Q: The target is a PF11823 family protein from the Terrabacteria group: MRYVALFYSHFGAIRFHGLCQKAGWSARMGPVPRALSSSCGTCVRYEGERPCPVPTMPEEVEGIFEEEEEGYRKVFARED

The starting nanobody, numbered sequentially along its chain, is: QVKLEESGGGLVQAGGSLRLSCAASGRSISTYDMGWFRQTPGKERELVAAILWDDGYTHYADSVKGRFTISRDNAKSTVYLQMNSLKPEDTAVYYCAARLSRVRYAYWGPGTQVTVSS

Computed backbone of the complex, before any changes:
């Protein structure tokens, strides 16, 4: 599955990118897609078997979307 | 809380080297993710390099990979950016940033100017 994770800060993106790499997942940091919005302008695009490479969702993650052929499907959102 | 102050900026010729320092006071940086960002007038700050507190994971912008090295000295509460093979496009104000792992927002220094002449 292909995902896009969004973060509150660049440090969150950097940490999540590292977690994906430790899990052996393909991951890249890059600009947030125009169809999405985030507190910071950097996202992680990655491929994995599930939305998060670790059992507990990191506090830095603002949201996660699954990439589809014609858009994005939200699979995790931080509550309020 | 933590206060950050950058130093080591200045004017350097293309192909040259500089070493930036970021001194932290008020708290130990041993539990902070640390990073360097840069900004040119009219543009948003862009990430240059970061080093995570717990495993020392480092990340670099593609434009600086192989030329810049981030490091930290927790005993001195200082983070460094070694900049080699400098190019005119590296000209910017360089900012040190720190984030405590349980806090969503970063602390920033006032910045140091780096100017690379051709």
């Amino acid at each position: 599955m292909r995902y896009v994770a969004l973060f509150y800060s660049h440090f969150g993106a950097i940490r999540f990118h590292g977690l994906c790499q430790k899990a052996g997942w393909s991951a890249r940091m890059g600009p947030v897609p125009r169809a999405l919005s985030s507190s910071c302008g950097t996202c992680v695009r990655y491929e994995g078997e599930r939305p998060c490479p670790v059992p507990t969702m990191p506090e830095e993650v603002e949201g996660i979307f699954e990439e589809e052929e014609e858009g994005y499907r939200k699979v995790f959102a931080r509550e309020d | 809380q933590v206060k950050l102050e950058e130093s080591g900026g200045g004017l350097v010729q293309a192909g040259g080297s500089l070493r930036l320092s970021c001194a932290a006071s008020g708290r130990s940086i041993s539990t902070y993710d640390m990073g360097w960002f840069r900004q040119t007038p009219g543009k948003e700050r862009e990430l240059v390099a970061a080093i995570l507190w717990d495993d020392g994971y480092t990340h670099y912008a593609d434009s600086v990979k192989g030329r810049f090295t981030i490091s930290r000295d927790n005993a001195k509460s200082t983070v460094y950016l070694q900049m080699n093979s400098l190019k005119p496009e590296d000209t910017a104000v360089y900012y040190c940033a720190a984030r405590l792992s349980r806090v969503r927002y970063a602390y920033w220094g006032p910045g140091t100017q780096v100017t690379v002449s051709s």

A: All the structures and outcomes discussed here are computed predictions, and none has been measured.

Q: What does Tyr57→Gln in the binder's CDR2 loop do?

A: The mutant is predicted to bind more weakly, so the starting design remains the baseline. An aromatic ring gives way to a flexible amide, but neither design can be placed reliably on the target, so contacts cannot explain the loss.

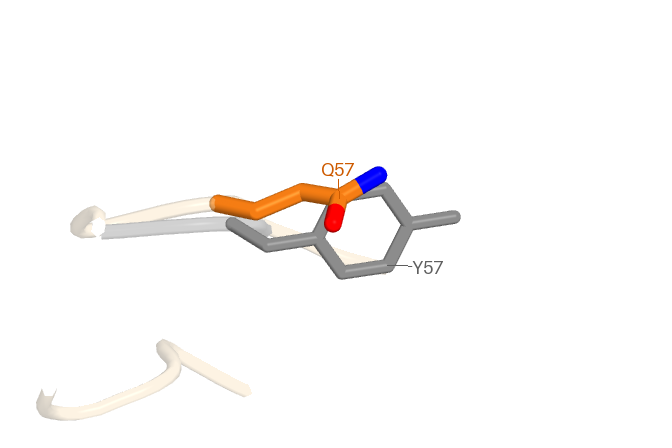
Tyr57→Gln, with the old binder laid onto the new pose and no target residue near enough to draw; close-ups show old side chains in gray, new ones in orange and target residues in blue. Each close-up shows one of several predicted models, with close polar atoms joined by dashes; only those that persist from model to model count as bonds in the text.

Q: How about Gly35→Tyr in CDR1?

A: Computed binding is about the same, and Gly35 stays. A large ring appears where there was no side chain, yet how the binder sits on the target remains uncertain.

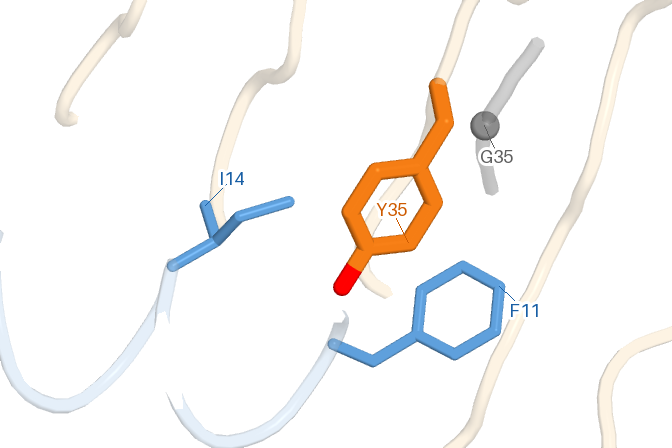
Gly35→Tyr, with target Phe11 and Ile14.

Q: And Asp33→Ile, in the same loop?

A: It comes out behind in the prediction and is dropped. The mutation trades a negative charge for a branched hydrocarbon. The charge may be useful, but neither version has a dependable pose to show why.

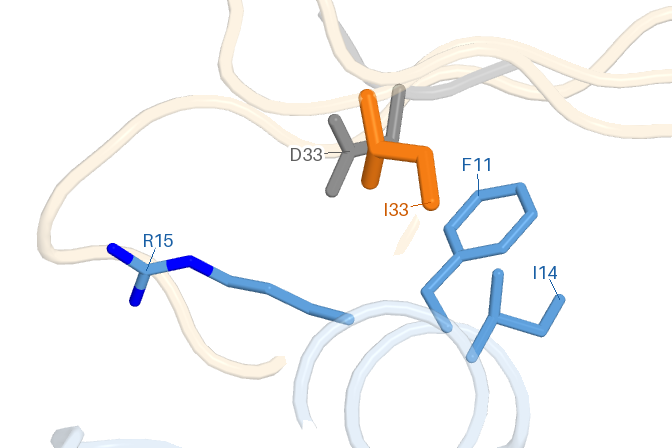
Asp33→Ile, with target Phe11, Ile14 and Arg15.

Q: What happens with Leu100→Ser + Ser101→Pro + Tyr105→Glu in CDR3?

A: This mutant is expected to be a far stronger binder, and it becomes the baseline. The nanobody now takes a well-defined position, with its Pro101 resting against target Glu60, while Ser100 and Glu105 make no lasting contact. Proline restricts the backbone and may help shape the loop, and the polar replacements may suit exposure to water. Since the three arrive together, none can be given the credit alone.

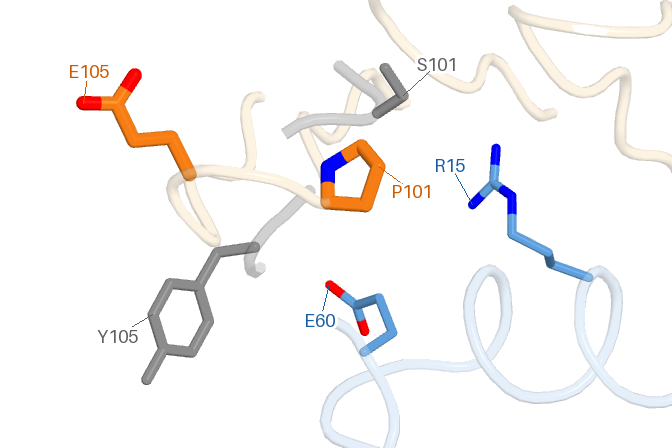
Ser101→Pro and Tyr105→Glu, with target Arg15 and Glu60.

Q: How does Leu52→Ile in CDR2 fare?

A: Computed binding goes down, so Leu52 is kept. Both side chains lie against Ile14 and Arg15 on the target's helix, so no lost partner explains the difference. Isoleucine branches closer to the backbone and may fit that surface less comfortably.

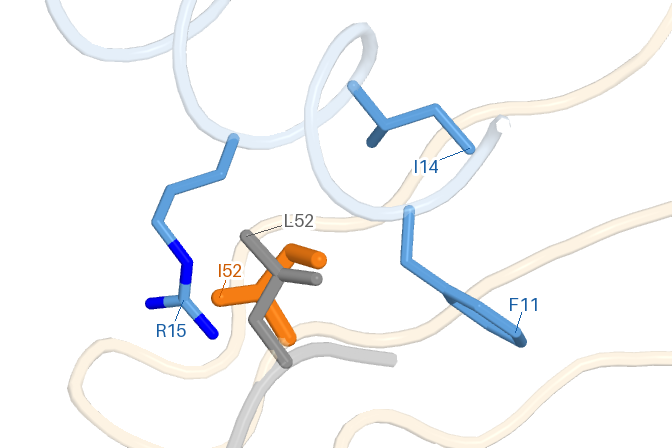
Leu52→Ile, with target Phe11, Ile14 and Arg15.

Q: What about Ser100→Asn in CDR3?

A: It is predicted to boost binding, and Asn100 joins the baseline. Neither residue is in consistent contact with the target. The amide might influence the loop's shape, but the interface offers no direct explanation.

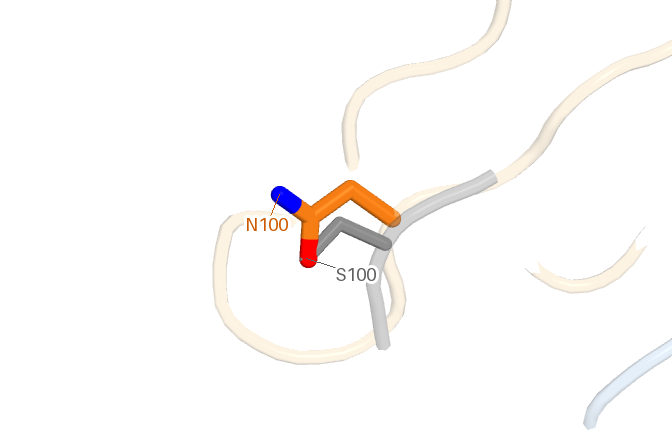
Ser100→Asn, with no target residue close enough to draw.

Q: What comes of Leu52→Ile + Asp55→Tyr + Arg99→Tyr, across CDR2 and CDR3?

A: The mutant comes out far behind in the prediction and is set aside. Binder Asp55 has a salt bridge to target Lys22, whereas Tyr55 leans on target Leu19. Binder Tyr99 preserves arginine's hydrogen bond to target Ser9 and its packing with Ser9 and Phe11, but loses the salt bridge to Glu60. Ile52 keeps leucine's partners.

Elsewhere, binder Ala50 shifts from target Phe11 to Ile14, and binder Tyr57 gains a hydrogen bond to target His17. The lost charge pairs are a plausible cause, though Leu52→Ile is already unfavorable alone.

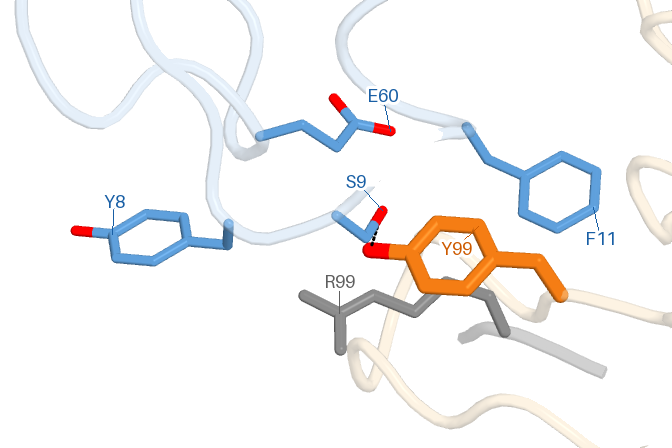
Arg99→Tyr, with target Tyr8, Ser9, Phe11 and Glu60.

Q: And Ala106→Ser in CDR3?

A: This mutant is predicted to bind more tightly, and Ser106 is carried forward. It adds a hydroxyl at a position that has no stable contact with the target before or after. Any benefit is presumably indirect, perhaps through the loop's conformation.

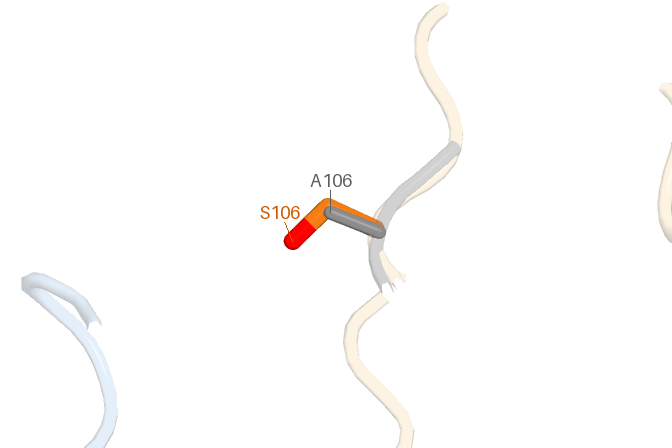
Ala106→Ser, with no target residue near enough to show.

Q: What does Arg99→Lys do in that loop?

A: It is predicted to diminish binding greatly, so Arg99 stays. Lysine still forms a salt bridge with target Glu60 and touches Phe11, but the hydrogen bond and packing with Ser9 disappear. Binder Ala50 also leaves target Phe11, and binder Pro101 leaves Glu60. A new hydrogen bond from binder Tyr57 to target His17 and a salt bridge from binder Arg104 to target Asp80 do not compensate.

Positive charge alone seems insufficient here. Arginine's broad, flat guanidinium group can engage neighboring partners together in a way that lysine's compact amine may not.

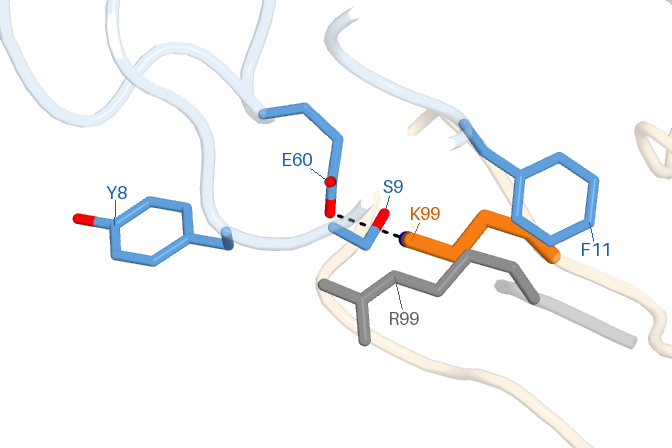
Arg99→Lys, with target Tyr8, Ser9, Phe11 and Glu60.

Q: How does Arg99→Tyr + Val103→Leu + Glu105→Thr, all in CDR3, compare?

A: Computed binding goes down sharply, and the baseline is unchanged. Binder Tyr99 lies against target Ser9, Phe11 and Glu60, but it offers Glu60 a hydrogen bond in place of a salt bridge and makes no hydrogen bond to Ser9. Positions 103 and 105 have no persistent target contact in either design. The visible change is at 99, although this mutant cannot separate the three effects.

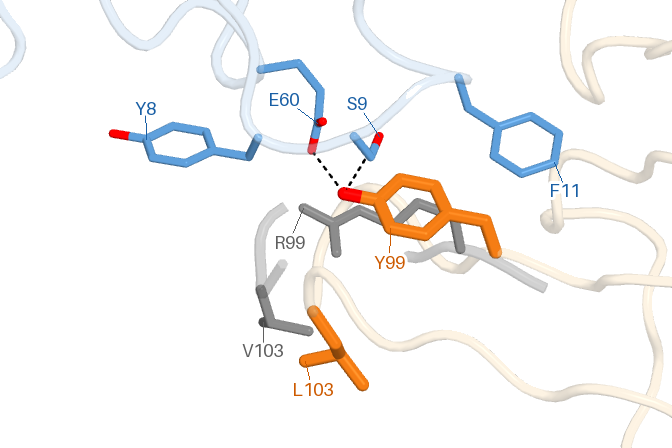
Arg99→Tyr and Val103→Leu, with target Tyr8, Ser9, Phe11 and Glu60.

Q: What about Gly56→Asn in CDR2?

A: The prediction is essentially level, and Gly56 remains. Neither residue settles against the target, and the loop appears to have room for a small polar side chain without gaining from it.

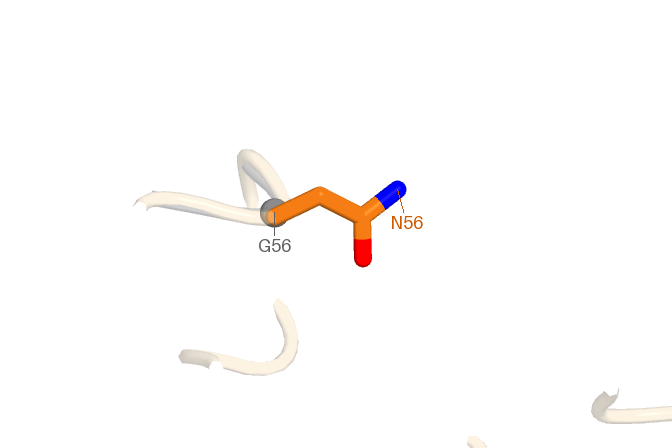
Gly56→Asn, with no target residue within drawing range.

Q: And Leu52→Gly, also in CDR2?

A: That is expected to be a weaker binder, so it is not adopted. Leucine covers target Ile14 and Arg15, while glycine only grazes Arg15. Binder Tyr57 picks up contact with Arg15 but loses its packing against target Gly18 and its hydrogen bond to Gln21, and binder Arg104 gains contact with target Glu59. Leucine probably both fills space against the helix and helps position Tyr57.

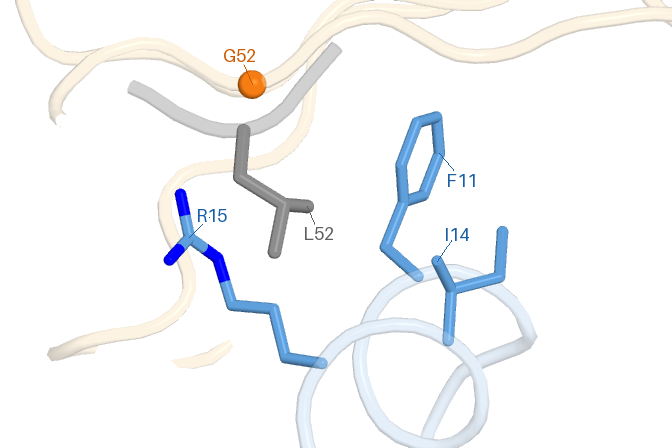
Leu52→Gly, with target Phe11, Ile14 and Arg15.

Q: What does Arg99→Tyr do by itself?

A: It comes out behind in the prediction, and Arg99 is retained. The tyrosine hydrogen-bonds to target Ser9 and Glu60 and lies against both, as well as Phe11. However, the salt bridge is gone, and binder Pro101 no longer touches Glu60. Together with the lysine mutant, this suggests that the site favors arginine's combination of charge, shape and hydrogen bonding. The loss is smaller than with Val103→Leu + Glu105→Thr added, so one or both of those probably cost something in that combination.

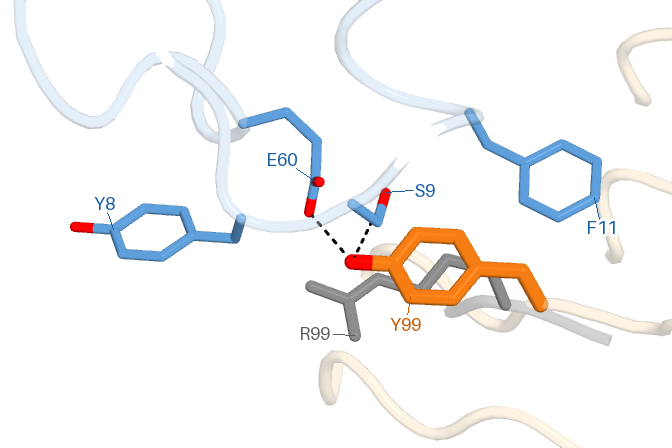
Arg99→Tyr, with target Tyr8, Ser9, Phe11 and Glu60.

Q: What happens with Asn100→Ser in CDR3?

A: Computed binding hardly moves, and the baseline keeps Asn100. Neither residue holds on to the target, though binder Phe37 in the framework loses contact with target His10. This reverses a mutation that is favorable before Ser106 is present. The contacts do not explain the mismatch, so asparagine's advantage is uncertain or depends on its surroundings.

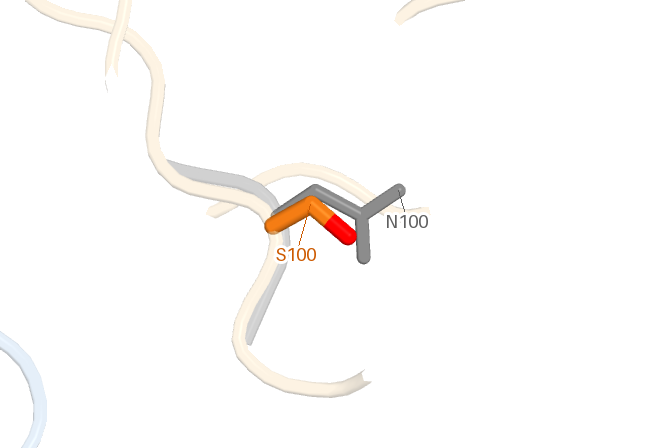
Asn100→Ser, with no target residue close enough to appear.

Q: How about Arg104→Lys in the same loop?

A: The mutant is predicted to bind about as well as the baseline, which keeps Arg104. The arginine rests on target Tyr8 but sits near target Arg78, another positive charge. Lysine keeps the Tyr8 contact, avoids that close approach, and gains a salt bridge to target Glu59 and a hydrogen bond to its backbone. These attractive-looking contacts bring no net gain, perhaps because exposed polar groups interact nearly as well with water.

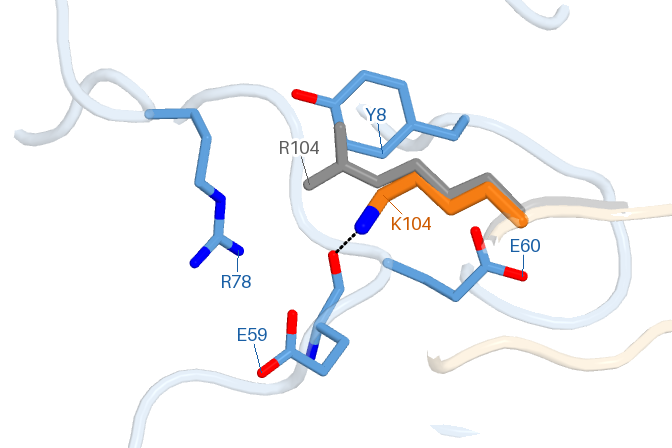
Arg104→Lys, with target Tyr8, Glu59, Glu60 and Arg78.

Q: What is the result of Asn100→Gly + Val103→Leu + Ser106→Asp in CDR3?

A: It is predicted to bind far more weakly and is discarded. Binder Leu103 now reaches target Tyr8 and Glu60, while binder Pro101 loses Glu60. Positions 100 and 106 still lack any regular target contact. Binder Tyr57 gains a hydrogen bond to target His17, and binder Arg104 is no longer close to target Arg78.

These contacts do not readily explain so large a loss. Glycine's flexibility, leucine's bulk or aspartate's charge might each disturb the loop.

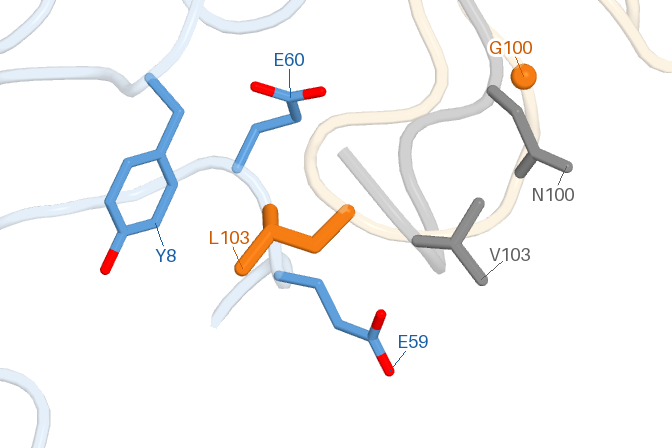
Val103→Leu and Asn100→Gly, with target Tyr8, Glu59 and Glu60.

Q: And Leu52→Gly + Arg99→Glu + Pro101→Arg, spanning CDR2 and CDR3?

A: Computed binding goes down steeply, and the baseline stands. The mutant has no reliable pose, so only the old contacts offer clues. It removes the leucine that meets target Ile14 and Arg15, puts a negative charge where Arg99 pairs with target Glu60, and replaces the proline beside that same glutamate. Lost packing, repulsion and a looser loop could all contribute.

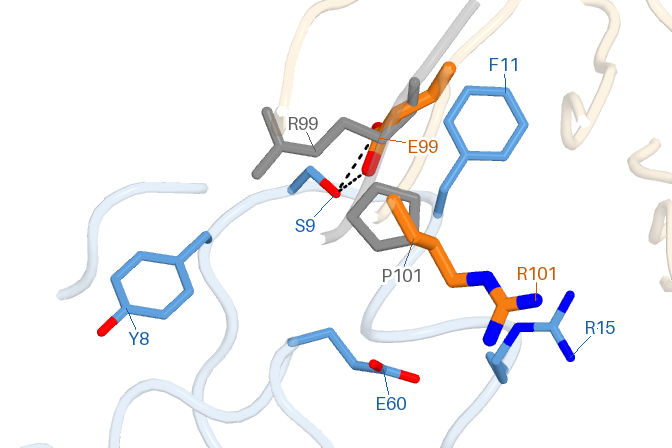
Arg99→Glu and Pro101→Arg, with target Tyr8, Ser9, Phe11, Arg15 and Glu60.

Q: What about Leu52→Lys + Asp54→Lys + Arg104→Glu, in the same two loops?

A: This is expected to be a much weaker binder, and it is not kept. Its placement on the target is unresolved. In the baseline, binder Leu52 lies against target Ile14 and Arg15, and binder Asp54 forms a salt bridge with Arg15, so lysines at both positions probably repel that arginine. Binder Glu104 might suit target Arg78, but it replaces a residue that rests on Tyr8 and could repel Glu59. Its own effect cannot be separated out.

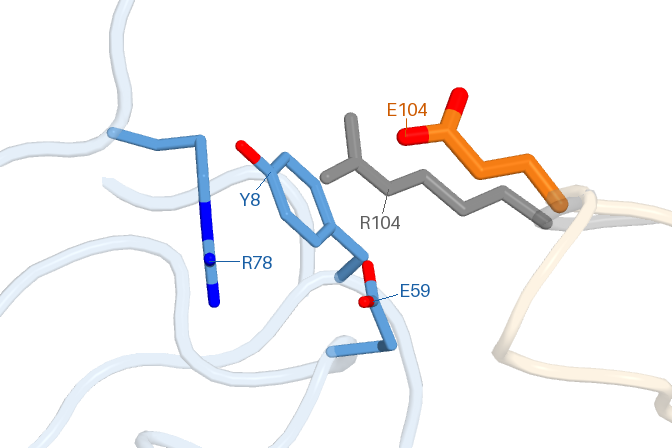
Arg104→Glu, with the mutant laid onto the earlier design's pose beside target Tyr8, Glu59 and Arg78.

Q: Which design comes out best overall?

A: It is the starting nanobody with Leu100→Asn + Ser101→Pro + Tyr105→Glu + Ala106→Ser. It is predicted to bind far more tightly than the start, and its interface is modelled with confidence.

Its sequence is: QVKLEESGGGLVQAGGSLRLSCAASGRSISTYDMGWFRQTPGKERELVAAILWDDGYTHYADSVKGRFTISRDNAKSTVYLQMNSLKPEDTAVYYCAARNPRVRESYWGPGTQVTVSS

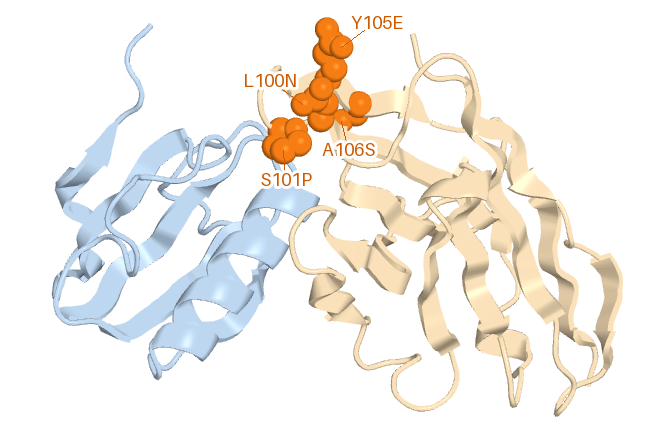
The whole final complex, with the target in pale blue, the binder in pale orange and side chains that differ from the start as orange spheres.

Q: What does this target want from a binder?

A: The predictions favor nonpolar cover for the target's helix around His10, Phe11 and Ile14. Binder Phe37 and Leu47 in the framework supply it along with Ala50, Leu52 and Ala97, and His59 also touches Ile14. At 52, leucine is preferred to both isoleucine and glycine. Binder Tyr57 lies over target Ile14 and Gly18 and hydrogen-bonds to Gln21, while the acidic binder residues Asp33 and Asp54 pair with target Arg15. Those roles may explain why Gln57 and Ile33 fare poorly in the starting design.

In CDR3, the predictions favor arginine at 99, where it links target Ser9, Phe11 and Glu60. They also favor a loop with Pro101 against Glu60 and polar residues at 100, 105 and 106, which seem to act indirectly, although Pro101 and Glu105 are never assessed alone. Position 104 accepts arginine or lysine against target Tyr8.

They argue against replacing Arg99, even with lysine, and against reshaping or removing the Leu52 side chain. Less directly, the combined mutants warn against positive charge facing target Arg15 and negative charge facing target Glu60.